Shaping a nanobody against a phage tail assembly chaperone

The target, a phage tail assembly chaperone from Ligilactobacillus acidipiscis: MKIKVEQFKKTPFEVKASNKNVTAAYELQLNFAKVSQKMEQEDIDPMDIMQLNLDTTNHVIQFVCDILKLNDKQKDILEDMETQETTELATRISMRLMGMSEAEIASANEDKNGEEESPKK

The starting nanobody: QVKLEESGGGSVQTGGSLRLTCAASGRTISGYTMGWFRQAPGKEREFVSGIRRKGSTTGYADSVKGRFTISRDNAKNTVDLQMNSLKPEDTAIYYCAAVGVEKRGGFPIYLNYWGQGTQVTVSS

Predicted starting complex, target first:
């Protein structure tokens, strides 16, 4: 599949929907779901949430590097990105590997225009 | 977008105190779980303290319990870390972090933000 990431280059990345890449996408989304689940538990120790967040931050960087096969210059660009930008990129790549189209992802993001809810609710 | 900026770092002697502030801009952090991490040279970043969205639940690493106190002021959009009885082993760059989840088109969207860090140096 072709994934366009203009921060790194003008031409799309060629990404295989291989078993390895698809498994990595599901593992990333599982980590996001673990944090979301803990956030819903009001009495959970924030240490558990924050430690998962640190682990997830590191996982996101590794996922983008591995899936896109970034060269050293592109890794430098990634390191200079804001953390949320990197997380949004990893989210889009993982959704593409899980079978969503760019149009489906864009449509899902547009739904937030009518809802500015608290992250926990 | 949320942007996090730490302040209040500096140099103190053993037994001294410092107060770190994490100021957020762009969005209110009232719905976010907030935390402090630290990283000493040659070591991995480690958890220090965290606070849930309403301030009702706090957490501390064992190494700082009884010495550090986390608090938040949602009206000022800030999180503070009061550090008392400082030791040389507390020397590190201290990072603020925020975690949230939003729903967009039925999908949970992970939101994470990190500050740039502030240096704390504790001399003998």

The site is mostly helical. The binder's CDR3 loop lies across the target's Phe32, Val35, Thr87 and Met95, its framework covers Met47 and Met50, and CDR2 meets the stretch from Met39 to Pro46. Residues are numbered sequentially, without an antibody scheme.

Every structure and binding outcome here is computed, not measured. Each design makes one change to the template, the best binder so far.

True or false: leucine in place of Phe107, in CDR3, would outperform the template.

Result: False, a tie is predicted. Phenylalanine touches the target's Met95, Met100 and Ala108, while leucine reaches only Met95. A smaller hydrophobic group seems to suffice, but phenylalanine stays.

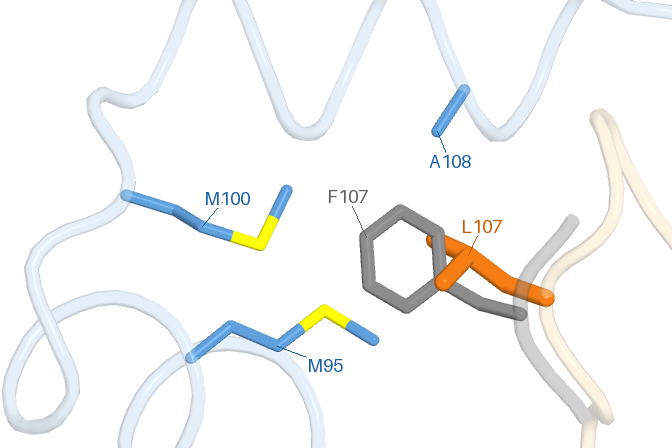
Leucine in place of Phe107 near Met95, Met100 and Ala108, with the old side chain gray, the new one orange and target residues blue. Throughout, dashed lines are the polar contacts of just the one model drawn; a bond that most other predictions lack is treated as absent in the text.

Does leucine in place of Thr58, in CDR2, tend to improve or spoil binding?

Result: It is predicted to spoil it badly. Threonine only grazes the target's Pro46, and with leucine the binder cannot be placed reliably, so contacts offer no explanation.

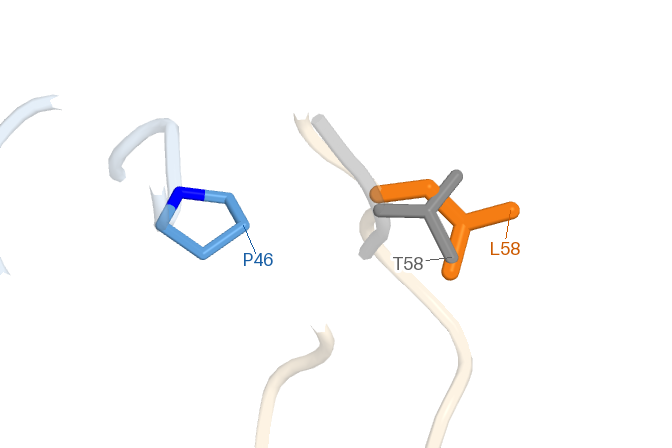
Leucine in place of Thr58, overlaid on the template's pose near target Pro46.

Is binding impaired by leucine in place of Tyr110, in CDR3?

Result: Not at all; predicted binding is enhanced, and this becomes the template. Tyrosine touches the target's Phe32, Val35, Thr56 and Thr87 and hydrogen-bonds to Asn53. Leucine keeps Phe32, Val35 and Thr56 and adds a backbone hydrogen bond to Gln84. A compact nonpolar side chain may sit more comfortably between these helices.

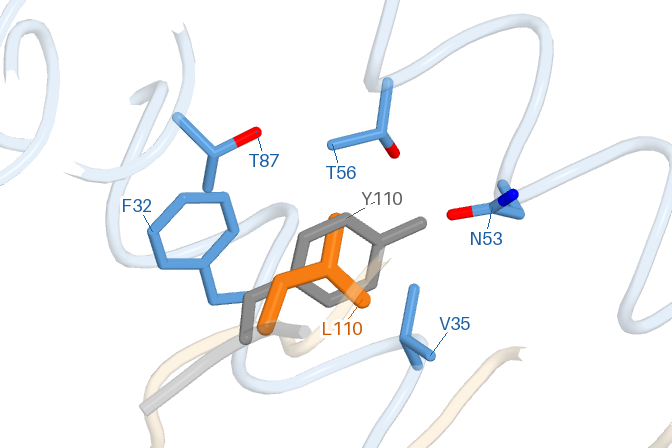
Leucine in place of Tyr110 among target Phe32, Val35, Asn53, Thr56 and Thr87.

Is a design with leucine in place of Gly59, in CDR2, worse at binding than the template?

Result: Yes, it is predicted to be far worse. Glycine just brushes the target's Asp45 and Pro46; leucine presses against both and Met47. Despite the added contact, the bulk may crowd this spot or disturb a backbone shape that glycine permits.

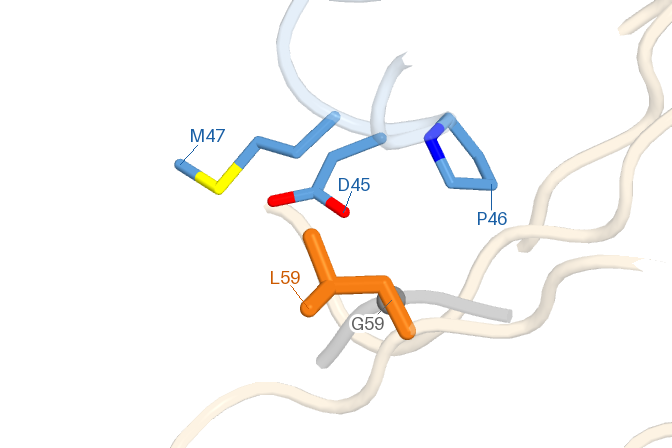
Leucine in place of Gly59 beside target Asp45, Pro46 and Met47.

With asparagine in place of Arg52, in CDR2, does the binder hold on as well as before?

Result: Yes, and even better in the prediction, so the change is kept. Arginine hydrogen-bonds to the target's backbone at Met39, Gln41, Glu42 and Ile44, whereas asparagine keeps only the Glu42 bond. The binder's Arg53 now meets Met39 and its Thr57 meets Pro46, suggesting that a shorter side chain lets its neighbours settle in.

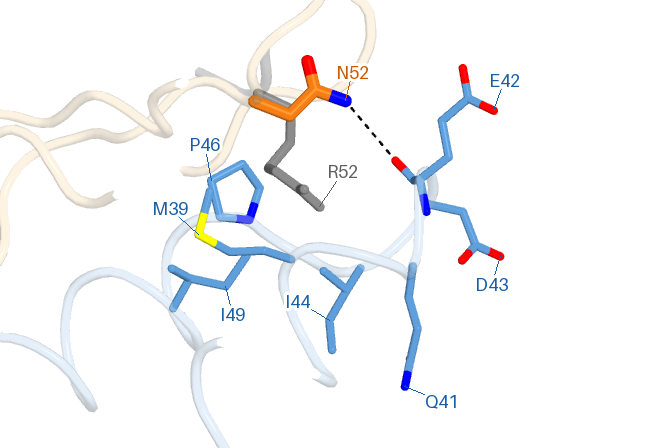
Asparagine in place of Arg52 near target Met39, Gln41, Glu42 and Ile44.

True or false: isoleucine in place of Arg104, in CDR3, would boost affinity.

Result: False; predicted affinity goes down. In the current template, arginine forms a salt bridge with the target's Glu88 and a hydrogen bond with Asn109, though it lies near the like-charged Lys112. Isoleucine touches Met95, Ala108, Asn109 and Lys112 but can make neither polar link, which probably accounts for the loss.

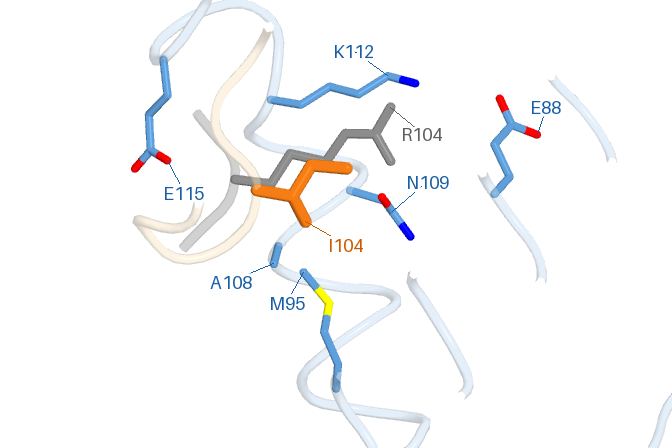
Isoleucine in place of Arg104 near target Glu88, Met95, Asn109 and Lys112.

True or false: serine in place of Arg104 would outperform the template.

Result: False, it is expected to underperform by a wide margin. Serine scarcely reaches the target's Asn109. It gives up the Glu88 salt bridge and also the surface contact that isoleucine supplies, which may explain the larger drop.

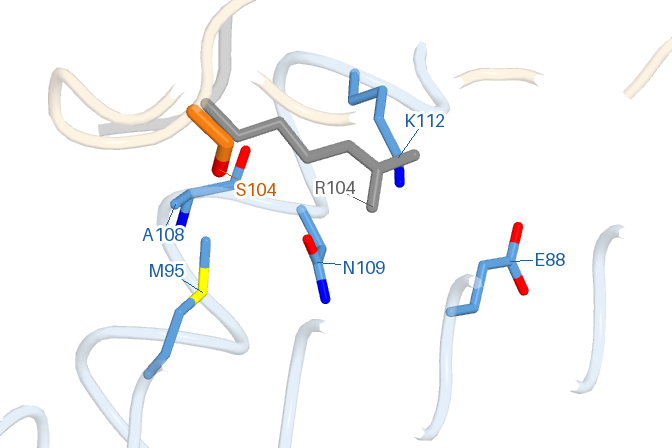
Serine in place of Arg104 near target Glu88, Asn109 and Lys112.

Does phenylalanine in place of Glu102, in CDR3, tend to improve or spoil binding?

Result: It spoils modelled binding severely. Glutamate pairs with the target's Lys112, while phenylalanine finds no lasting partner. The binder's Arg104 also loses its bond to Asn109, so the acid may help to position this part of the loop.

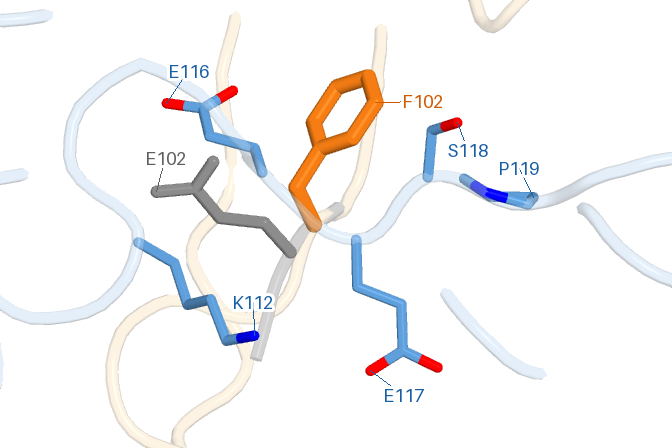
Phenylalanine in place of Glu102 near target Lys112, Glu116 and Pro119.

Is binding impaired by tryptophan in place of Arg104?

Result: Yes, the prediction is that it is impaired. The ring spreads over the target's Glu88, Thr91, Arg92, Met95, Ile105 and Asn109, but the salt bridge is gone, and the binder's Arg53 and Thr57 lose contacts. Broad coverage apparently cannot replace the charge pair.

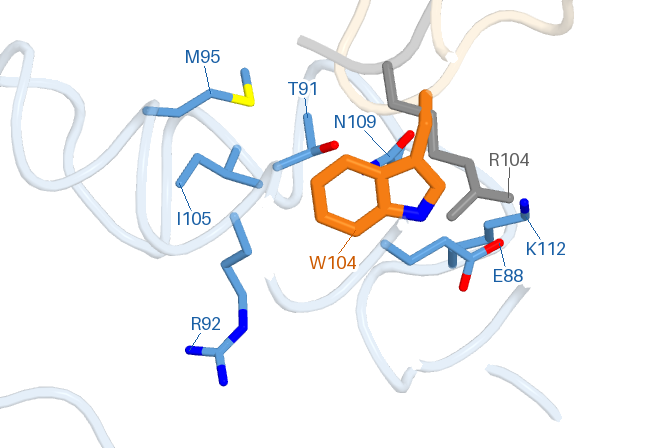
Tryptophan in place of Arg104, with the old binder overlaid on the new pose, near target Glu88, Arg92, Met95 and Asn109.

Is a design with leucine in place of Pro108, in CDR3, worse at binding than the template?

Result: No, it is predicted to be better and becomes the template. Proline touches only the target's Ala33. Leucine adds Phe32 and a backbone hydrogen bond to Gln29, and the binder's Phe107 and Ile109 gain contacts too. Greater nonpolar reach and a freer backbone plausibly both help.

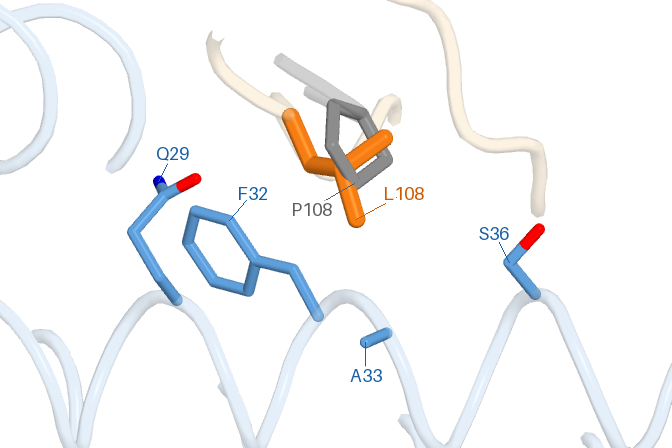
Leucine in place of Pro108 near target Gln29, Phe32 and Ala33.

With leucine in place of Arg104, does the binder hold on as well as before?

Result: No, it is expected to hold on less well. Leucine rests against the target's Met95, Ala108 and Lys112 but forfeits the links to Glu88 and Asn109. Again, nonpolar contact seems a poor trade here.

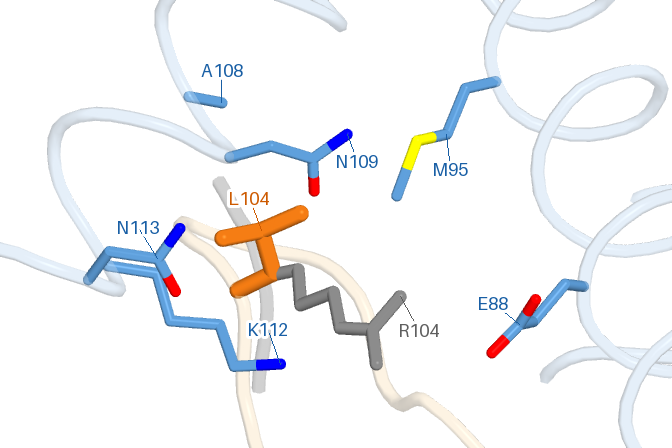
Leucine in place of Arg104 near target Glu88, Met95, Ala108 and Lys112.

True or false: serine in place of Thr28, in CDR1, would boost affinity.

Result: False; computed affinity stays level. Threonine only skims the target's Glu117 and serine has no consistent contact, so little seems at stake. Threonine stays.

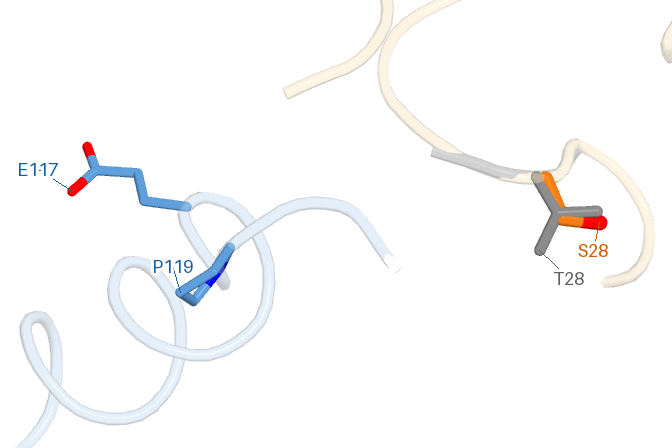
Serine in place of Thr28 near target Glu117 and Pro119.

True or false: tryptophan in place of Gly105, in CDR3, would outperform the template.

Result: False, it is predicted to underperform. Glycine hardly meets the target's Ala108, while tryptophan leans on it and on Met100. However, the binder's Arg104 and Ile109 both lose their hold on Glu88, suggesting that the ring displaces the loop.

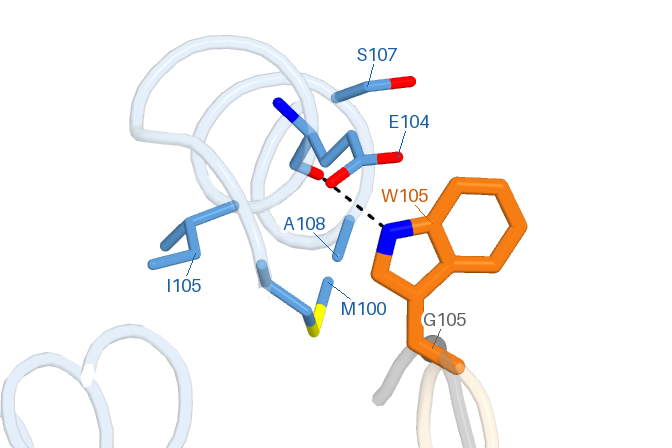
Tryptophan in place of Gly105 near target Met100 and Ala108.

Does serine in place of Lys54, in CDR2, tend to improve or spoil binding?

Result: It seems to do neither in the prediction. Lysine's salt bridge with the target's Glu42 gives way to hydrogen bonds from serine and the binder's Asn52, which may compensate. Lysine stays.

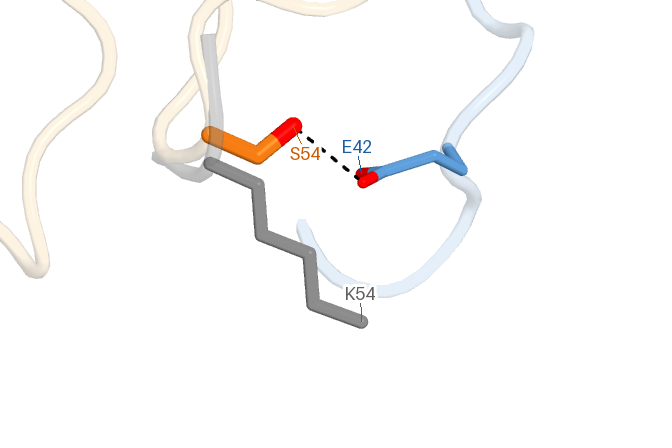
Serine in place of Lys54 beside target Glu42.

Is binding impaired by threonine in place of Ile109, in CDR3?

Result: No, predicted binding is preserved. Isoleucine touches the target's Glu88 and Thr91; threonine drops Glu88 but hydrogen-bonds to Thr91. The exchange looks even, and isoleucine stays.

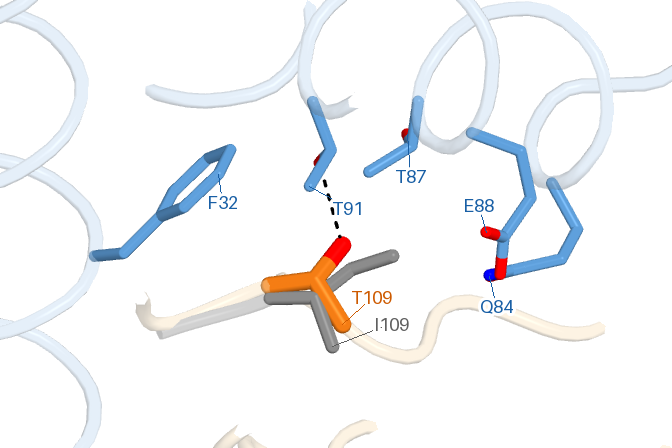
Threonine in place of Ile109 near target Glu88 and Thr91.

The best design carries Asn52, Leu108 and Leu110. It is predicted to bind far better than the starting nanobody, with a confidently modelled interface.

Its sequence: QVKLEESGGGSVQTGGSLRLTCAASGRTISGYTMGWFRQAPGKEREFVSGINRKGSTTGYADSVKGRFTISRDNAKNTVDLQMNSLKPEDTAIYYCAAVGVEKRGGFLILLNYWGQGTQVTVSS

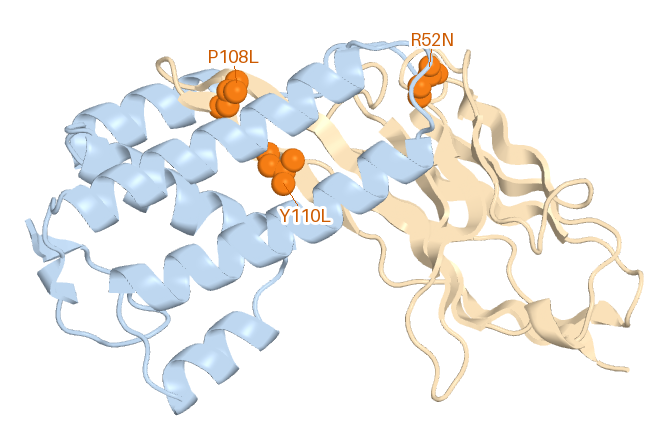
The final complex, with the target pale blue, the binder pale orange and the side chains that differ from the start as orange spheres.

For this target, the predictions favor a nonpolar CDR3 core with charged partners alongside. Leucines at binder positions 108 and 110 suit the target's helical face around Phe32, and their backbones bond to Gln29 and Gln84. Arginine at 104, paired with the target's Glu88 and Asn109, beats every replacement tried, and glutamate at 102 suits the target's Lys112.

In CDR2, the predictions favor a short polar asparagine at 52, facing the backbone of the target's Glu42. The binder's Phe37 and Phe47 cover the target's Met50, though neither is varied here. There is latitude for leucine at 107, threonine at 109, and serine at 28 or 54.

The changes to avoid are bulk at the binder's Gly59 and Gly105, leucine at 58, and anything that sacrifices the charged partners at 102 and 104, even when it brings more surface into contact.